# Changing a nanobody against ferrous iron transport protein A

This site on ferrous iron transport protein A, from Robiginitomaculaceae, poses a mixed chemical problem. Greasy side chains on its helices and strands lie among charged ones, so a binder has to cover the first kind without stranding the second away from water.

The target sequence: MTLRDLQKGCTARVTGFHYDDDELETRLREIGFAEGDEVELMHVGLFGQNPITVKLNGALIAMRKNEAGVVIIENPIT

The starting nanobody: DVQLVESGGGLVQAGGSLRLSCAASGFTLSDSDMYWGRQAPGKGREWVSGIFADDGDTAYASSVKGRFTISRDNAKNTLYLQMNNLKPEDTALYYCAKRKDDREIYDPIRDADYWGQGTQVTVSS

All structures and binding outcomes here are computed predictions, not measurements. Residues are numbered sequentially along each chain, not by an antibody scheme. Each round makes one change to the best design so far, which is replaced only when a variant beats it.

Round 1. Does Arg99Val reduce the binder's hold on the target? Result: No, the predicted hold becomes firmer. Arg99, in the binding loop CDR3, rests against the target's Pro51. Valine has no lasting contact, while the binder's Asp57 newly meets the target's His43. Shedding a long, charged side chain may help, though the contacts do not settle why. Val99 is carried forward.

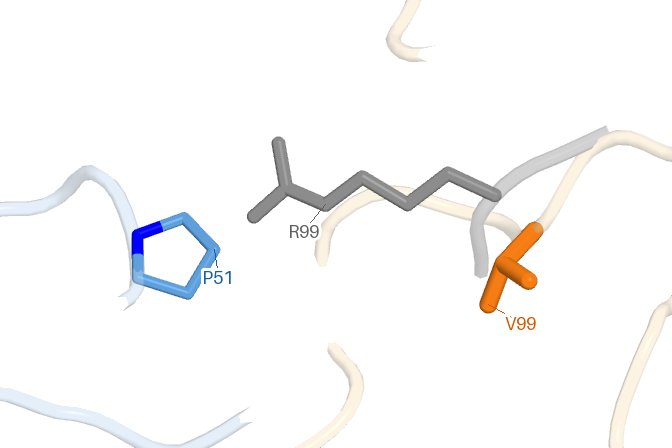
Arg99Val beside the target's Pro51, with the old side chain gray, the new one orange and the target blue. Only one of the repeated predictions is pictured each time, with dashes for its possible hydrogen bonds; the text follows the consensus of the predictions, so the two can differ.

Round 2. Does Tyr106Ile make a better or a worse binder? Result: Neither; predicted binding stays comparable. This CDR3 residue keeps its backbone hydrogen bond to the target's strand residue Ala62 but stops packing against it, and the binder's Pro108 loses the target's Leu60. New contacts from the binder's Asp102 and Ile105 to the target's Arg64 and Leu24, respectively, may compensate.

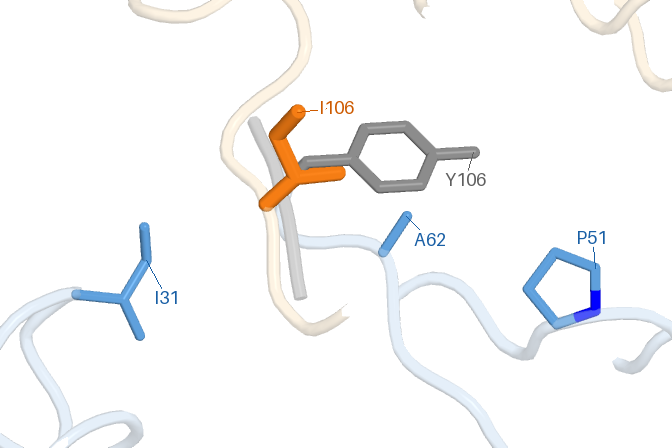
Tyr106Ile with the target's Ile31, Pro51 and Ala62.

Round 3. How does Pro108Asp stack up against the best design so far? Result: Far behind it in predicted binding. Proline, in CDR3, lies against the target's Leu60, whereas the aspartate variant cannot be placed reliably. Putting a charge beside that greasy side chain is probably costly.

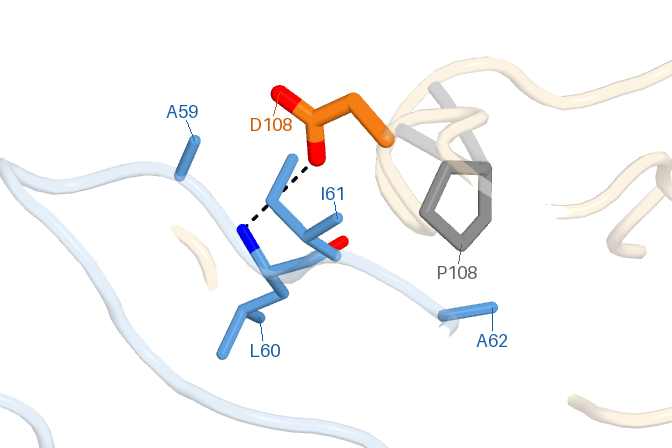
Pro108Asp with the target's Ala59, Leu60, Ile61 and Ala62.

Round 4. Does Ile105Asn loosen the binder's grip? Result: Yes, the predicted grip is much weaker. Ile105, in CDR3, nestles among the target's helical residues Arg27, Leu28, Ile31 and Glu67. With asparagine, no trustworthy bound arrangement emerges. The two are similar in size, which suggests that a polar amide cannot replace hydrocarbon here.

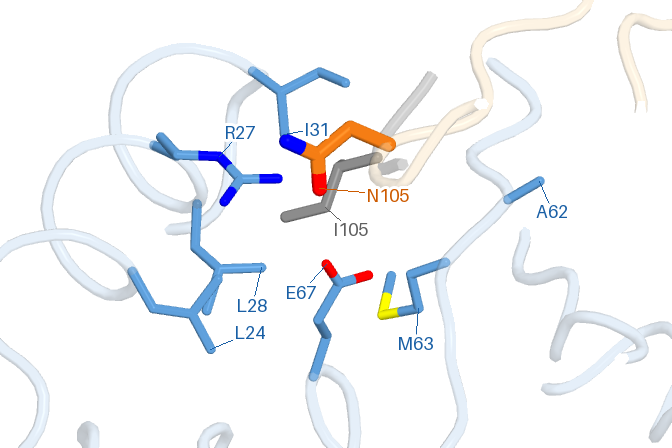
Ile105Asn, overlaid on the earlier pose, with the target's Arg27, Leu28, Ile31 and Glu67.

Round 5. Is the binder better or worse with Asp102Trp? Result: Far worse, by prediction. Asp102, in CDR3, only grazes the target's Arg64, yet the variant has no dependable placement. The bulky ring might crowd the target or reshape the loop; so faint a contact does not explain the loss.

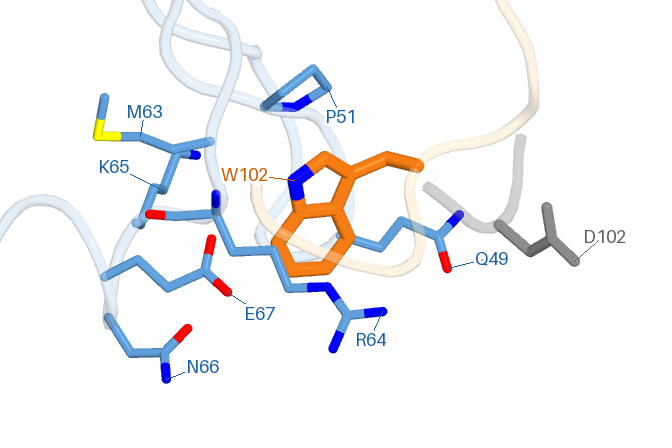
Asp102Trp, overlaid on the earlier pose, with the target's Arg64, Lys65 and Asn66.

Round 6. How does Glu104Asn compare with the best design so far? Result: Roughly level in modelled binding. Glu104, in CDR3, forms a salt bridge with the target's Arg27 but also sits near its negatively charged Glu67. Asparagine gives up both attraction and repulsion and hydrogen-bonds to the target's Arg64, apparently an even trade.

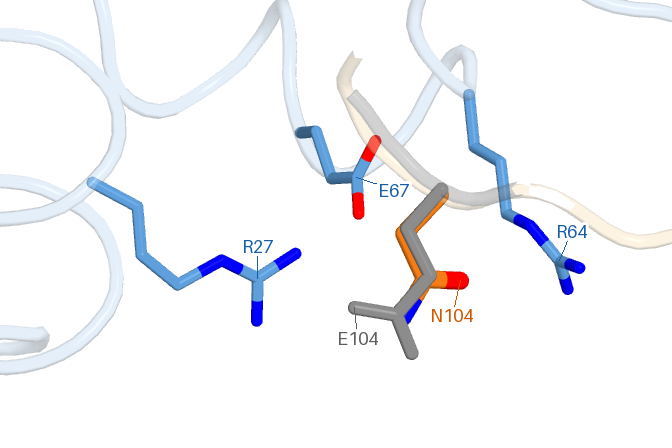
Glu104Asn with the target's Arg27, Arg64 and Glu67.

Round 7. Does Asp107Gly weaken the hold on the target? Result: Yes, the computed hold falls sharply. Asp107, in CDR3, leans on the target's strand residue Ile61, and with glycine the binder's position becomes uncertain. Removing the side chain may both cost that packing and leave the loop too flexible.

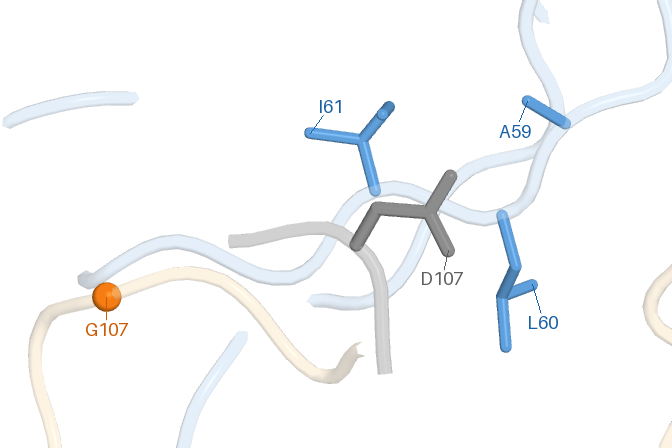
Asp107Gly, overlaid on the earlier pose, with the target's Ala59, Leu60 and Ile61.

Round 8. Does Pro108Ile give a better or a worse binder? Result: Neither; expected binding is similar. Unlike proline, isoleucine has a backbone NH to donate, and it forms a backbone hydrogen bond with the target's Leu60. It keeps the packing there and also reaches the target's Ala62. Accommodating its branched side chain may offset these gains.

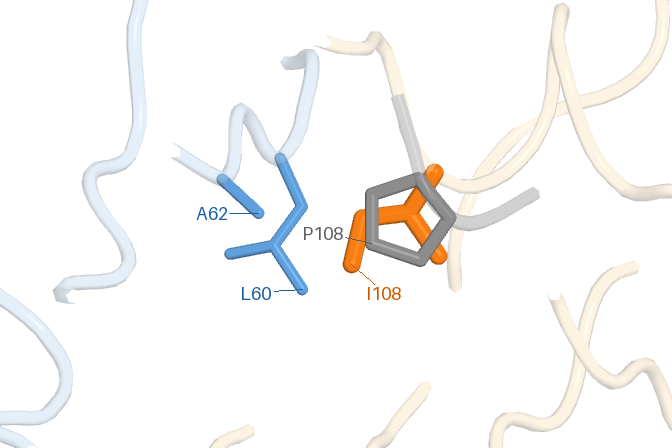
Pro108Ile with the target's Leu60 and Ala62.

Round 9. Where does Tyr106Phe stand against the best design so far? Result: About level in predicted binding. Phenylalanine preserves both the backbone hydrogen bond and the packing with the target's Ala62, so tyrosine's hydroxyl seems to contribute little.

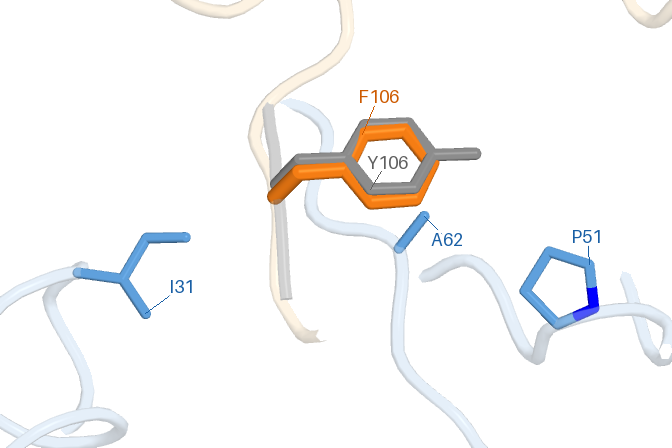
Tyr106Phe with the target's Ile31, Pro51 and Ala62.

Round 10. Does Ile105Trp reduce the binder's hold? Result: Yes, the modelled hold is reduced. Tryptophan retains isoleucine's partners and adds the target's Leu24 and Met63. Touching more need not mean fitting better, and the large, rigid ring probably suits this patch less well than a compact hydrocarbon.

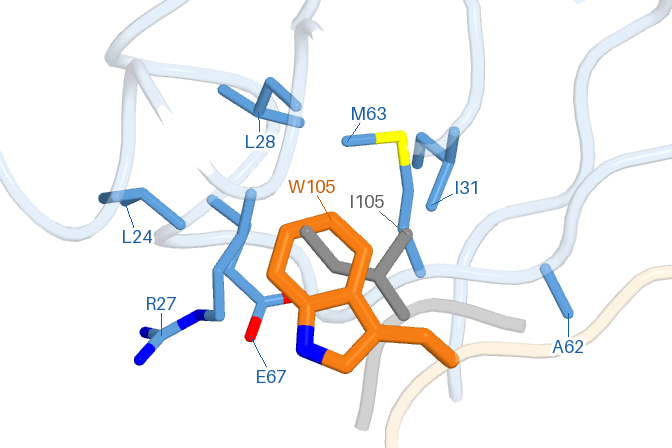
Ile105Trp with the target's Leu24, Arg27, Leu28, Ile31, Met63 and Glu67.

Round 11. Does Glu104Gly turn this into a better or a worse binder? Result: A better one, by prediction. Glycine loses the salt bridge to the target's Arg27, escapes the repulsion from Glu67, and only brushes the surface. Meanwhile, the binder's Asp102 gains a salt bridge with the target's Arg64. Asparagine also removes the charge, without benefit, so glycine's smallness or backbone freedom probably matters. Gly104 is carried forward alongside Val99.

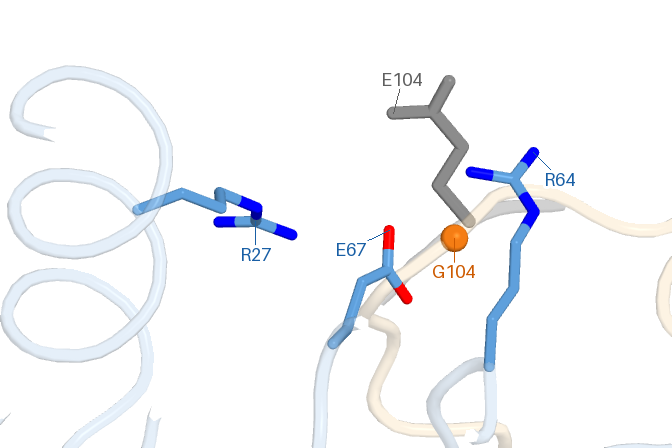
Glu104Gly with the target's Arg27, Arg64 and Glu67.

Round 12. How does Tyr106Arg stack up against the best design so far? Result: Behind it in computed binding. Arginine keeps the backbone hydrogen bond and packing with the target's Ala62, so the contacts offer no explanation. Since isoleucine and phenylalanine are tolerated, positive charge may be the difficulty.

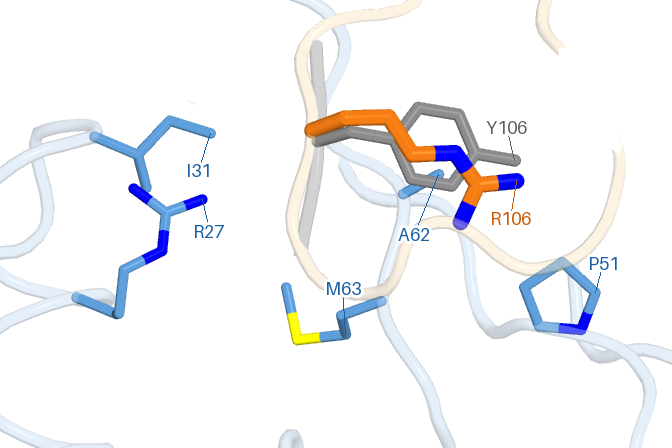
Tyr106Arg with the target's Arg27, Ile31, Pro51 and Ala62.

Round 13. Does Pro108Ala loosen the grip on the target? Result: No, the predicted grip tightens. Alanine still rests on the target's Leu60 and adds a backbone hydrogen bond to it, although the binder's Asp102 loses its salt bridge. Isoleucine makes the same bond without a gain, suggesting that it pays best with a small, nonpolar side chain. Ala108 is carried forward too.

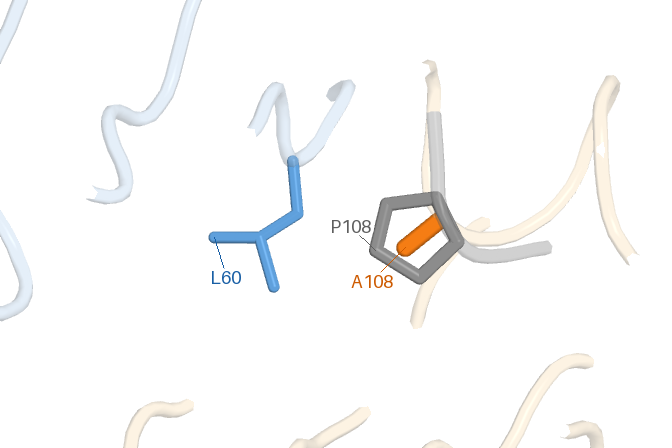
Pro108Ala with the target's Leu60.

Round 14. Is the binder better or worse with Asp54Tyr? Result: Neither; the prediction is comparable. Asp54, in the CDR2 loop, hydrogen-bonds to the target's His43 and the backbone of Leu46, and also lies against that leucine. Tyrosine makes no persistent contact. Perhaps those bonds gain little over the ones available from water.

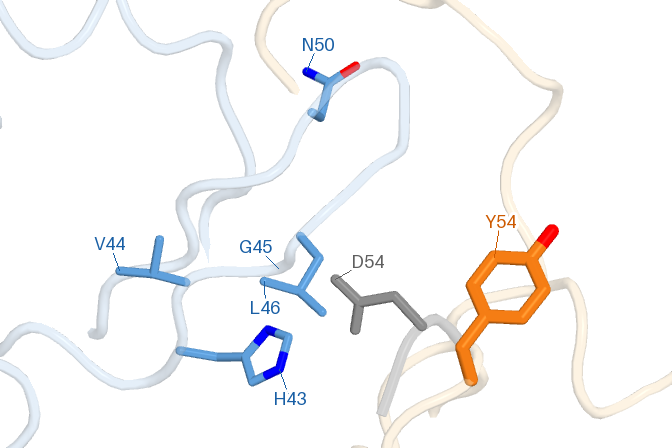
Asp54Tyr with the target's His43, Gly45 and Leu46.

Round 15. How does Asp57Glu compare with the best design so far? Result: Roughly level in expected binding. Either acid at this CDR2 position forms a salt bridge with the target's Lys8 and touches its His43. The extra carbon appears easy to accommodate.

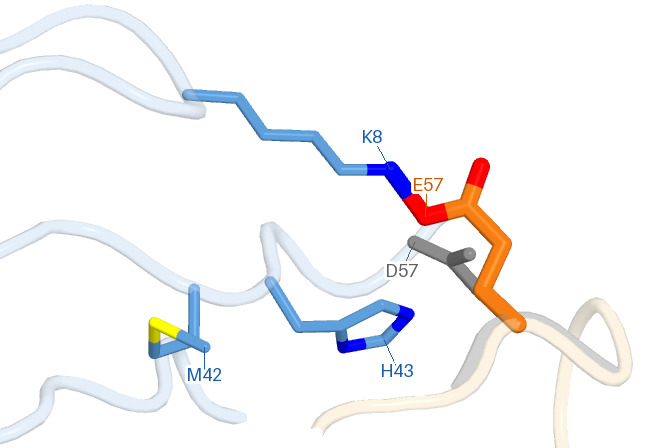
Asp57Glu with the target's Lys8, Met42 and His43.

Round 16. Does Asp54Gly weaken the binder's hold? Result: No, the predicted hold is about the same. Aspartate's contacts vanish, and the binder's Asp55 leaves the target's Leu46. Elsewhere, the target's Asn50 gains a hydrogen bond with the binder's Gly104 backbone and packing from Tyr106, which may balance the losses.

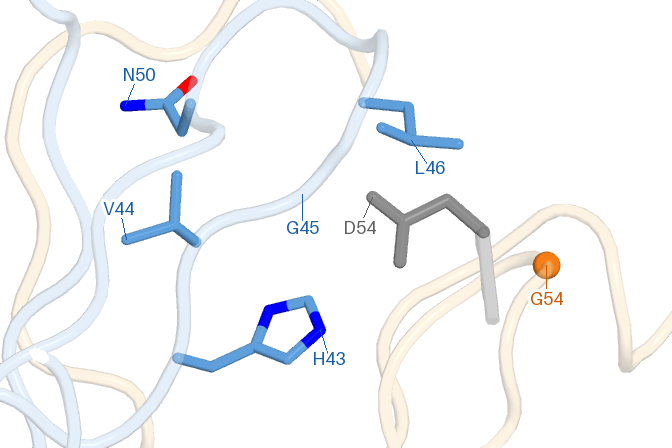
Asp54Gly with the target's His43, Leu46 and Asn50.

Round 17. Does Asp54Asn make a better or a worse binder? Result: Neither; modelled binding stays comparable. Despite its similar shape, asparagine drops aspartate's contacts and merely skims the target's Phe47. As with glycine, the binder's Asp55 loses the target's Leu46 while Gly104 and Tyr106 reach the target's Asn50. Position 54 appears permissive.

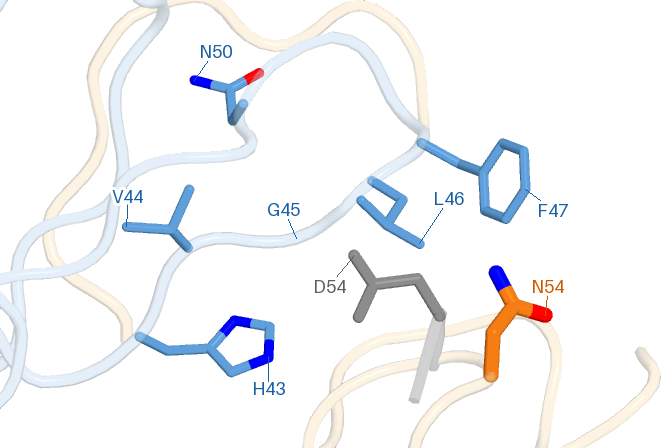
Asp54Asn with the target's His43, Leu46, Phe47 and Asn50.

Round 18. With Gly104 and Ala108 now present, how does Asp107Gly fare against the best design so far? Result: Far behind it in predicted binding. Asp107 here touches the target's Ile31 as well as Ile61, and the glycine variant again finds no convincing placement. The loop seems still to depend on this residue's packing or restraint.

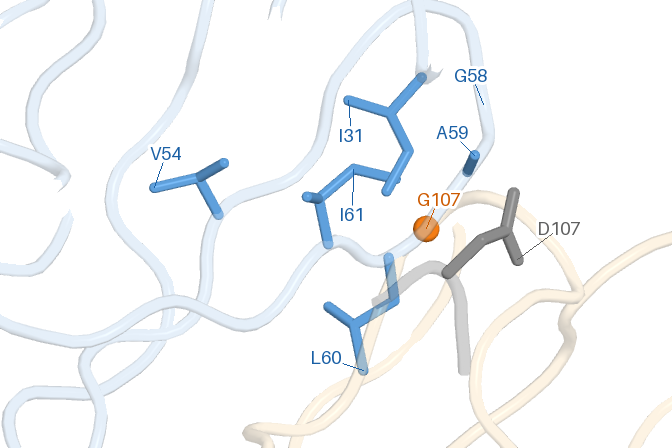
Asp107Gly, overlaid on the earlier pose, with the target's Ile31, Leu60 and Ile61.

The best design overall combines Arg99Val, Glu104Gly and Pro108Ala. It is predicted to bind far better than the starting nanobody, and its interface is modelled with confidence.

Its sequence: DVQLVESGGGLVQAGGSLRLSCAASGFTLSDSDMYWGRQAPGKGREWVSGIFADDGDTAYASSVKGRFTISRDNAKNTLYLQMNNLKPEDTALYYCAKVKDDRGIYDAIRDADYWGQGTQVTVSS

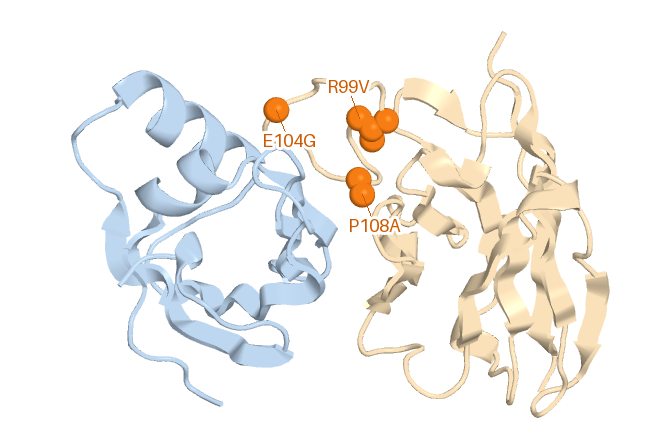
The whole final complex, with the target pale blue, the binder pale orange and the changed side chains as orange spheres.

What does this target want? The predictions favor a CDR3 whose residues 105 to 108 cover the target's greasy surface and pair, backbone to backbone, with its Leu60 and Ala62. They prefer compact, hydrophobic isoleucine at binder position 105, an uncharged aromatic or aliphatic residue at 106, aspartate over glycine at 107, and small, nonpolar alanine at 108. Valine at 99 and glycine at 104 are favored despite making little or no contact.

Outside CDR3, the binder's Tyr35 and Trp47 cover the target's Leu60, while Phe52, Asp55, Ala59 and Ser62 meet its strands, though their importance is untested. Either acid at binder position 57 pairs with the target's Lys8, and position 54 tolerates varied side chains. The predictions argue against a polar or oversized residue at 105, tryptophan at 102, arginine at 106, glycine at 107 and aspartate at 108.